The binder covered a stretch of the ribonuclease P protein component from Moraxellaceae where a short helix ran into a strand, with neighbouring strands and loops alongside. This surface offered exposed backbone, a hydrophobic patch, a histidine and several lysines.

Target sequence: MITDSNTSHPHTSHTYPKAHRLLTAKQFKRVFDMVQFKAHTTHLLAFVVCNDQEQARLGLAITKKKVPTAVARNRLKRRIRENFRLYHNLPAVDMVVIVKQSPNHVADVQLTAEIQLLLQKISKRSCLNVR

Starting antibody Fv: VH: EVQLVESGGGLIQPGGSLRLSCVVSGFTYIFNLISWIRQAPGKGLEWVSVIYGDGRTYYADSVKGRFTISRDSSQNTLYLQMNSLRAEDTAVYYCARIFLGFDAWGQGTLVTVSS VL: DIQMTQSPSPLSASVGDRVTITCQASQDIDEDLNWYQQKPGKAPKLLIHDANSLQAGVPSRFSGSGSGTDFTFTISSLQPEDIATYYCQQDYGHIATFGGGTKVEIK

Here is the predicted structure of the unmutated complex.
Amino acid sequence: MITDSNTSHPHTSHTYPKAHRLLTAKQFKRVFDMVQFKAHTTHLLAFVVCNDQEQARLGLAITKKKVPTAVARNRLKRRIRENFRLYHNLPAVDMVVIVKQSPNHVADVQLTAEIQLLLQKISKRSCLNVR
Amino acid sequence: EVQLVESGGGLIQPGGSLRLSCVVSGFTYIFNLISWIRQAPGKGLEWVSVIYGDGRTYYADSVKGRFTISRDSSQNTLYLQMNSLRAEDTAVYYCARIFLGFDAWGQGTLVTVSS
Amino acid sequence: DIQMTQSPSPLSASVGDRVTITCQASQDIDEDLNWYQQKPGKAPKLLIHDANSLQAGVPSRFSGSGSGTDFTFTISSLQPEDIATYYCQQDYGHIATFGGGTKVEIK
């Protein structure tokens, strides 16, 4: 996978770094146990907690019950990760995104718009306003 | 499946104290957000208190200063310490786990505050 | 704190009727609203979470809608086993609040 860095500082040529992902059950548990706010769109819900890192981190909890096929789940996961990676000015939060209603009937352009709306709602909320 | 069991209810006189326990068992992805919720006889549900994983606590105005929610160090038992009890605290007390709504409830324990 | 006003209370309907219960929040709570059913002598049971999402094992005749301040709970065709008291509950802040409840009875 190709790094997208062209800054004045050298960067390691790595894929989507672990610092941007919630990977462990403990990290997910922290988000749910310490939630500071939620953000809603038609099909998606995010649990959000402030972190002490320099960047936002994303976890996905997309269940077979809400999105039955592996193909649909993987499509949704890829779209969310792509939009998260490309979104500018996210605060230093951990977020876990879940599915409220199946987005199986939603066109790609509408799904992208919905994910961008979710991230916009998160970026407008401040950890200072919630504490 | 998450299971919650309350205990410690009973008959107490006004001004007295009582401590409720909520034992949490079963495997779950999330079980640290547990609230106390009460229901007076013939009345609706009233949220009482919650404790978060980072130790933050919140209380309904009706119990603030009199009730204290806490958790033991093993993290499987929650407590509600109820001091300066009043007749209007008479209720069935539930503990309930919130994740996507309060999706797991105990059976409740009855607290009766009467002279 | 956020107050939840629930109506009607009580409600009387016939089997097969469409039943509608409303809940109004004292401020914008986005979609952070849940619906519960409680039968006499039992703990409440979650039916709908986050305004419109049906909980597992809950019959499809139950539905919810709304956002902001105004929310609606619907039973599309009332069944005898649906006799219960129904509560809304906001989950927007750290202090939850319940509506006053709607007792649904069969006429």
């Amino acid at each position: 996978m190709i790094t997208d860095s062209n800054t004045s500082h050298p960067h390691t040529s790595h894929t989507y770094p672990k610092a941007h992902r919630l990977l462990t059950a403990k990290q997910f548990k922290r988000v749910f146990d310490m939630v500071q706010f939620k953000a809603h769109t038609t099909h998606l819900l995010a649990f959000v907690v402030c972190n002490d890192q320099e960047q936002a981190r994303l976890g996905l909890a997309i269940t077979k019950k809400k999105v039955p096929t592996a193909v649909a789940r993987n499509r949704l996961k890829r779209r969310i990760r792509e939009n998260f990676r490309l979104y500018h000015n996210l605060p230093a939060v951990d977020m876990v995104v879940i599915v409220k209603q199946s987005p199986n009937h939603v066109a790609d352009v509408q799904l992208t718009a919905e994910i961008q709306l979710l991230l916009q709602k998160i970026s407008k909320r401040s950890c200072l306003n919630v504490r | 499946e998450v299971q919650l069991v309350e205990s410690g209810g009973g008959l107490i006189q006004p001004g007295g104290s009582l401590r409720l326990s909520c034992v949490v068992s079963g495997f779950t992805y999330i079980f640290n957000l547990i609230s106390w919720i009460r229901q007076a006889p013939g009345k609706g549900l009233e949220w009482v208190s919650v404790i978060y994983g980072d130790g933050r606590t919140y209380y309904a105005d009706s119990v603030k200063g009199r009730f204290t929610i806490s958790r033991d160090s093993s993290q499987n038992t929650l407590y509600l310490q109820m001091n300066s009890l009043r007749a209007e605290d008479t209720a069935v007390y539930y503990c309930a786990r919130i994740f996507l709504g309060f999706d797991a409830w105990g059976q409740g324990t009855l607290v009766t505050v009467s002279s | 704190d956020i107050q939840m006003t629930q109506s009607p209370s009580p409600l009387s309907a016939s089997v097969g009727d469409r039943v509608t219960i409303t809940c109004q929040a004292s401020q914008d709570i986005d979609e952070d609203l849940n619906w519960y059913q409680q039968k006499p002598g039992k703990a409440p049971k979650l039916l709908i979470h986050d305004a419109n999402s049906l909980q597992a094992g809950v019959p499809s005749r139950f539905s919810g809608s709304g956002s902001g301040t105004d929310f609606t709970f619907t039973i599309s065709s009332l069944q005898p086993e649906d006799i219960a008291t129904y509560y809304c509950q906001q989950d927007y802040g750290h202090i939850a609040t319940f509506g006053g409840g709607t007792k649904v009875e069969i006429k």

Residues were numbered sequentially along each chain, not by an antibody scheme. All structures and all changes in binding were computed, and none was checked by measurement. Each trial was made from, and compared with, the working design, meaning the best one up to that point.

In trial 1, light-chain D32->S was predicted to bind more tightly and gave the new working design. The CDR-L1 aspartate had formed a salt bridge with target K38 and a hydrogen bond with target H40, whereas serine only grazed them. However, light-chain D30 and D50 gained hydrogen bonds to H40. The smaller, neutral side chain probably relieved a crowded cluster of acids and let its neighbours settle.

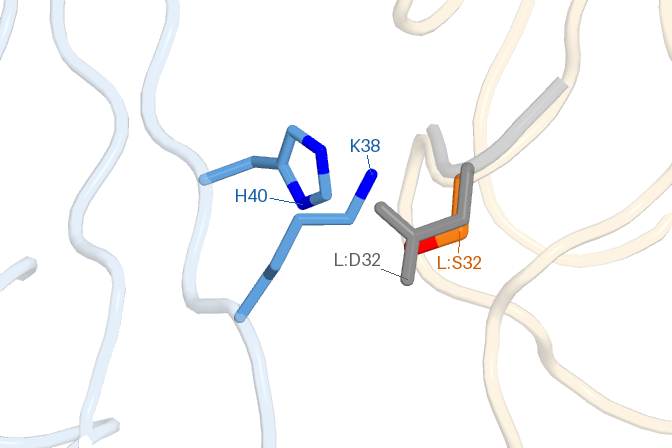
Light-chain D32->S beside target K38 and H40, with the old side chain gray, the new one orange and target residues blue. In every panel, a dashed line is a polar contact in that particular model; the text goes by what most predictions agree on, which may be fewer bonds.

Trial 2, heavy-chain R56->V + light-chain D50->P, was predicted to bind far more weakly and was dropped. Valine in CDR-H2 could not reproduce the arginine's hydrogen bonds to the backbone of target M34 and V35, and proline in CDR-L2 gave up the salt bridge with target K38. The binder shifted, bringing CDR-H2 against target R131 while CDR-H3 lost contacts with target F32 and F47. Either replacement could have caused the shift.

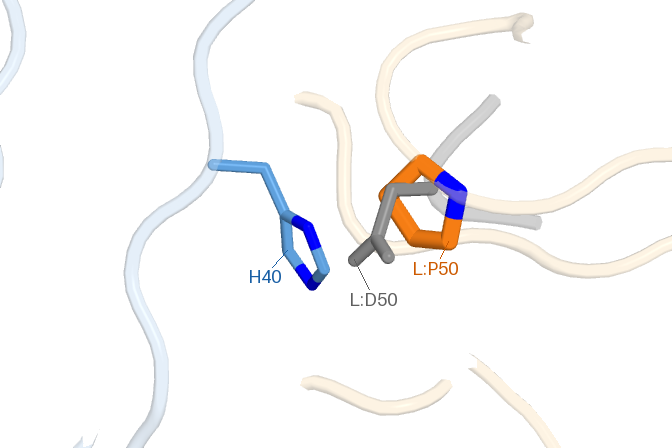
Light-chain D50->P near target H40, with the old binder laid onto the new pose.

For trial 3, light-chain D50->E + light-chain N52->R, the prediction was weaker binding, so the working design stood. Glutamate preserved the bonds to target K38 and H40. Arginine, also in CDR-L2, lost the asparagine's hydrogen bond to target Q101 and put a positive charge near target K100. Repulsion was a plausible cause, although the longer acid may have contributed.

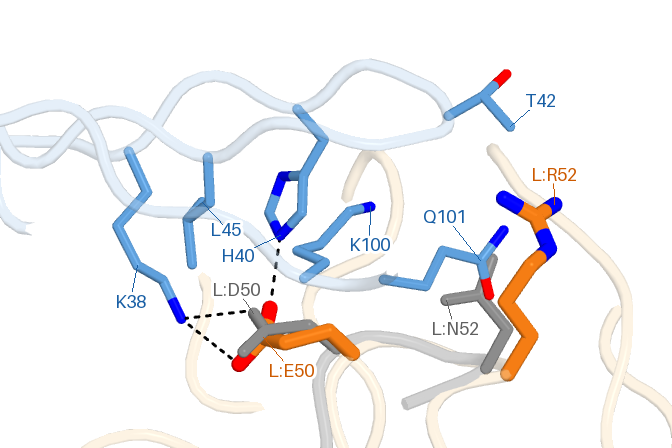
Light-chain D50->E + light-chain N52->R among target K38, H40, K100 and Q101.

Trial 4 combined heavy-chain D54->N + light-chain S32->D and was predicted to bind much more weakly; neither was kept. Asparagine in CDR-H2 still lay against target M34, but nearby heavy-chain R56 lost its bond to that residue's backbone. The restored aspartate regained target K38 and H40, while light-chain D30 lost its bond to the H40 backbone. This agreed with trial 1: an extra salt bridge need not pay if it disturbs neighbouring contacts.

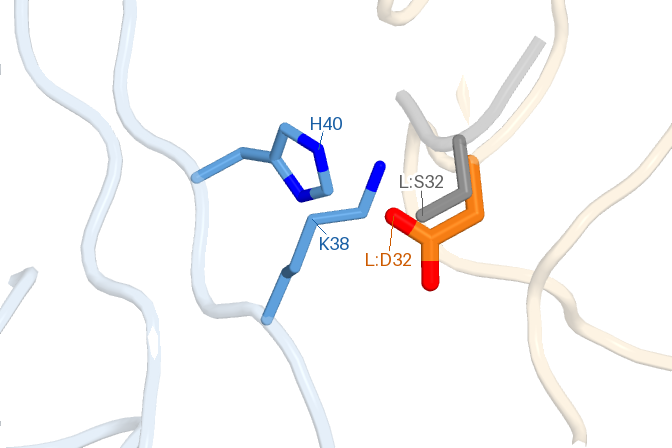
Light-chain S32->D beside target K38 and H40.

Trial 5, heavy-chain L33->R + light-chain H94->Y, was predicted to bind more tightly, and both were carried forward. Leucine in CDR-H1 had merely rested against target D33. Arginine kept that contact, reached target V35 and hydrogen-bonded to the backbone of target F32. Tyrosine in CDR-L3 stayed against target Q36 but lost the histidine's contact with target V130. The new backbone bond was an attractive explanation, though the pair was tested together.

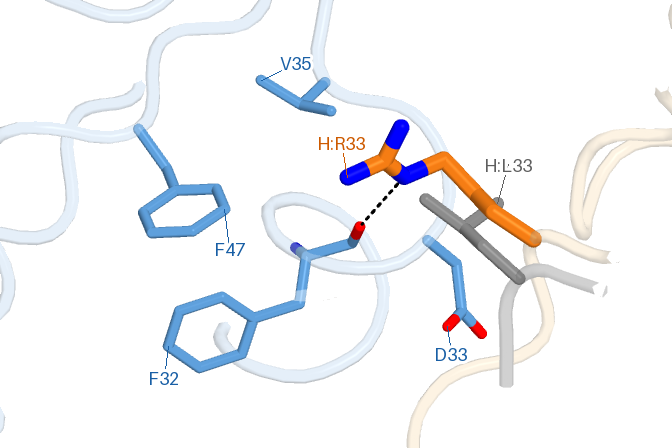
Heavy-chain L33->R near target F32, D33 and V35.

In trial 6, heavy-chain F31->T + light-chain E31->G was predicted to bind more tightly and became the working design. Threonine in CDR-H1 retained the phenylalanine's contact with target F32, adding hydrogen bonds to that residue's backbone and to target D33. Glycine in CDR-L1 surrendered a salt bridge with target K100 but bonded to target H40 through its own backbone. CDR-L2 also gained backbone-mediated bonds to target T42 and K100. Smaller residues may have allowed a closer polar fit on both sides.

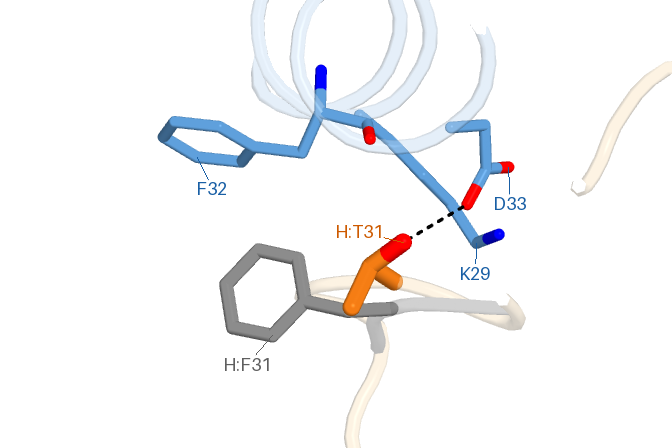
Heavy-chain F31->T beside target K29, F32 and D33.

Trial 7, heavy-chain N32->E + light-chain D50->W, was predicted to bind far more weakly and was discarded. Glutamate in CDR-H1 found a salt bridge with target K29 but sat near the like charge of target D33. Tryptophan spread across target L45, F47 and I98, yet lost the aspartate's bonds to target K38 and H40, and light-chain D30 and G31 also lost bonds to H40. Added hydrophobic contact apparently could not offset the polar costs.

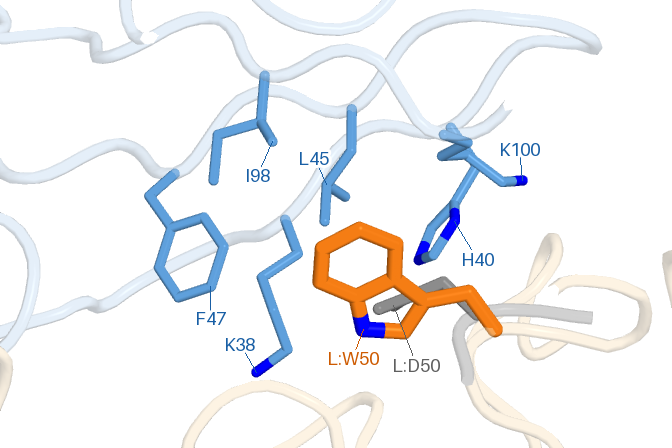
Light-chain D50->W among target K38, H40, L45, F47, I98 and K100.

With heavy-chain N32->W + heavy-chain R33->Y, trial 8 was predicted to bind more weakly and was set aside. Tyrosine reproduced the arginine's contacts. Tryptophan, however, hardly engaged the target, and the backbone hydrogen bond from its position to target D33 disappeared. Heavy-chain T31 also lost its hold on target F32 and D33, suggesting that the added bulk had displaced CDR-H1.

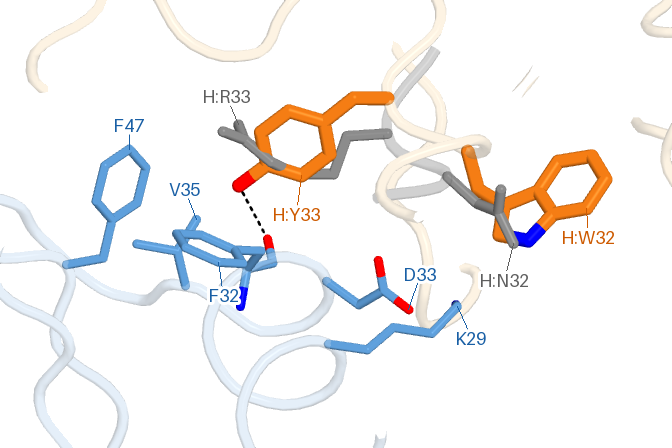
Heavy-chain N32->W + heavy-chain R33->Y near target K29, F32, D33 and V35.

Trial 9, light-chain D50->Y + light-chain L54->G, was predicted to bind far more weakly, leaving the working design unchanged. The variant could not be placed reliably on the target, so its contacts offered no explanation. The aspartate had held target K38 and H40, and the leucine's backbone had bonded to target K66. Losing the acid or loosening CDR-L2 with glycine might each have mattered.

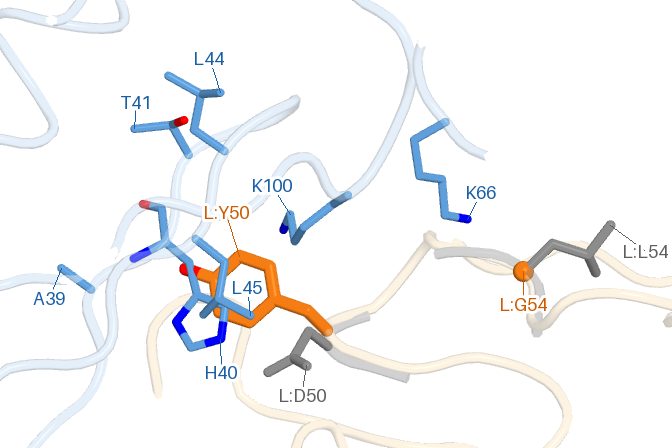
Light-chain D50->Y + light-chain L54->G near target H40, L45, K66 and K100, with the variant laid onto the earlier design's pose.

In trial 10, light-chain Y92->F was predicted to bind about as tightly and was not adopted. The CDR-L3 tyrosine had only brushed target R125, and phenylalanine lay more fully against it. Neither the hydroxyl nor this peripheral contact seemed to count for much.

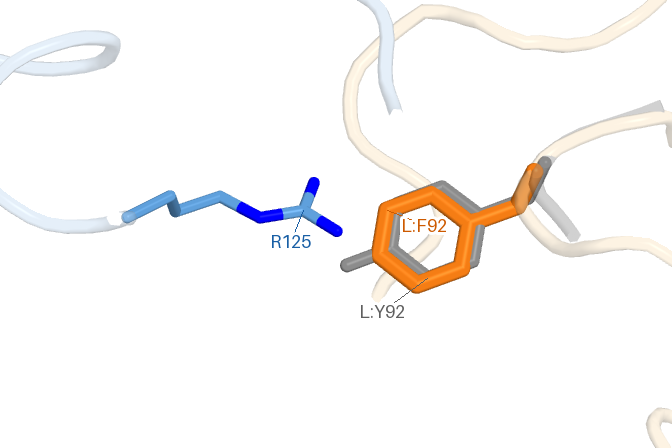
Light-chain Y92->F beside target R125.

Trial 11, heavy-chain F99->L + light-chain N52->T, was predicted to bind more weakly and was rejected. The CDR-H3 phenylalanine had spanned target F32 and F47, while leucine reached only F32. Threonine lost the hydrogen bonds to target T42 and Q101, and neighbouring CDR-L2 residues let go of target K66. Lost aromatic contact and lost polar bonds were both plausible causes.

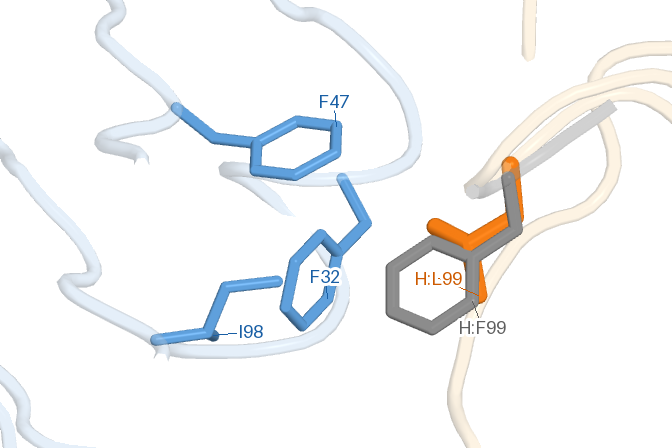
Heavy-chain F99->L near target F32, F47 and I98.

Predicted binding was essentially unchanged in trial 12, heavy-chain Y52->H + light-chain Y94->H, and the working design stayed. In CDR-H2, histidine traded contact with target M34 for a hydrogen bond to the target D33 backbone. In CDR-L3, either ring lay against target Q36. Unless opposing effects cancelled, both positions tolerated histidine, hinting that the arginine had mattered more in trial 5.

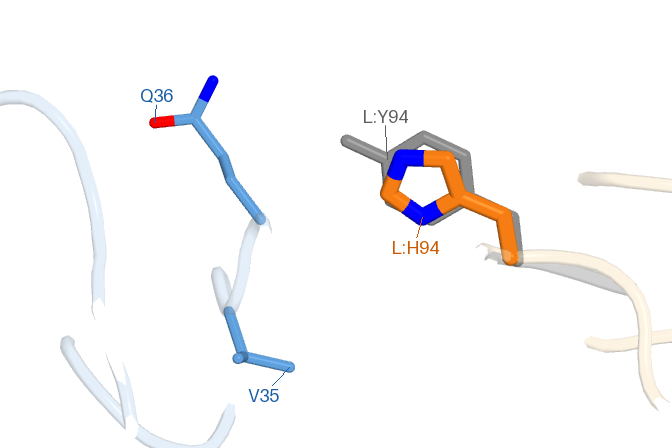
Light-chain Y94->H beside target V35 and Q36.

Trial 13, heavy-chain D54->L + light-chain S32->Q, was predicted to bind much more weakly and was not retained. Leucine still touched target M34, and glutamine pressed against target K38. But the binder moved, and CDR-H1 lost contacts with target F32 and D33. As in trial 4, removing the heavy-chain acid and enlarging the light-chain serine came together, so their effects could not be separated.

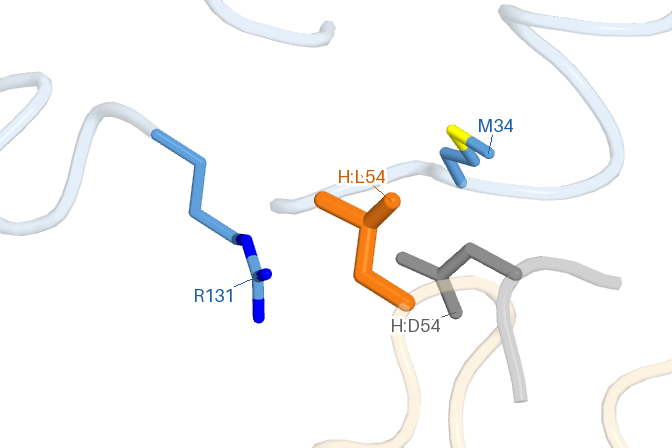
Heavy-chain D54->L near target M34 and R131.

In trial 14, heavy-chain Y29->I + heavy-chain R56->S was predicted to bind more weakly and was dropped. The CDR-H1 tyrosine had only skimmed target K29, while the arginine had bonded to the target M34 backbone. Neither new residue kept a stable contact, and heavy-chain I30 and T31 lost target F32. The old residues may have helped position their loops.

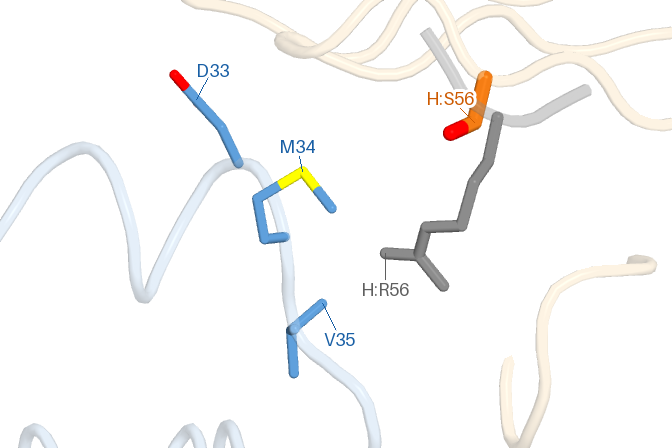
Heavy-chain R56->S near target D33, M34 and V35.

The best design overall came from trial 6 and was predicted to bind far more tightly than the start, with a confidently modelled interface. It carried heavy-chain F31->T + L33->R and light-chain E31->G + D32->S + H94->Y.

Final sequence: VH: EVQLVESGGGLIQPGGSLRLSCVVSGFTYITNRISWIRQAPGKGLEWVSVIYGDGRTYYADSVKGRFTISRDSSQNTLYLQMNSLRAEDTAVYYCARIFLGFDAWGQGTLVTVSS VL: DIQMTQSPSPLSASVGDRVTITCQASQDIDGSLNWYQQKPGKAPKLLIHDANSLQAGVPSRFSGSGSGTDFTFTISSLQPEDIATYYCQQDYGYIATFGGGTKVEIK

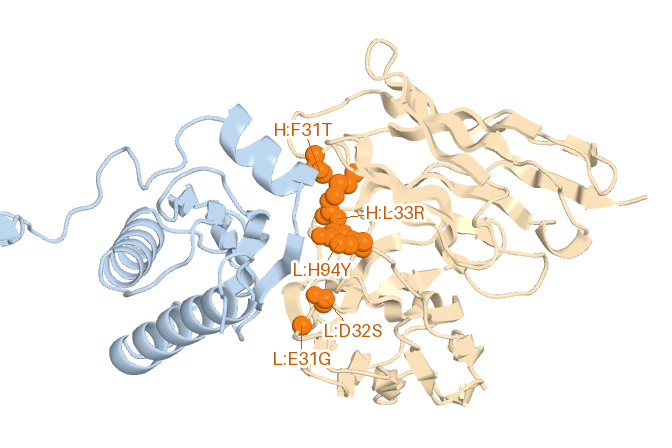
The whole final complex, with the target pale blue, the binder pale orange and side chains that differ from the start as orange spheres.

The predictions favored a binder that met the exposed backbone of target F32 to M34 with hydrogen bonds, supplied by heavy-chain T31, N32, R33, G53 and R56, and spanned target F32 and F47 with an aromatic ring at heavy-chain 99. Around target K38 and H40, they favored short acids at light-chain 30, 50 and 91, with small neutral residues at 31 and 32. Light-chain N52 offered an uncharged polar partner for target T42 and Q101.

They disfavored designs with extra acid or bulk at light-chain 32, a positive charge near target K100, large rings at heavy-chain 32 and 33 together, or replacements of light-chain D50, heavy-chain D54 or heavy-chain R56. Most of these lessons came from paired replacements and remained inferences. Overall, the predictions favored well-fitted hydrogen bonds over additional salt bridges or hydrophobic bulk.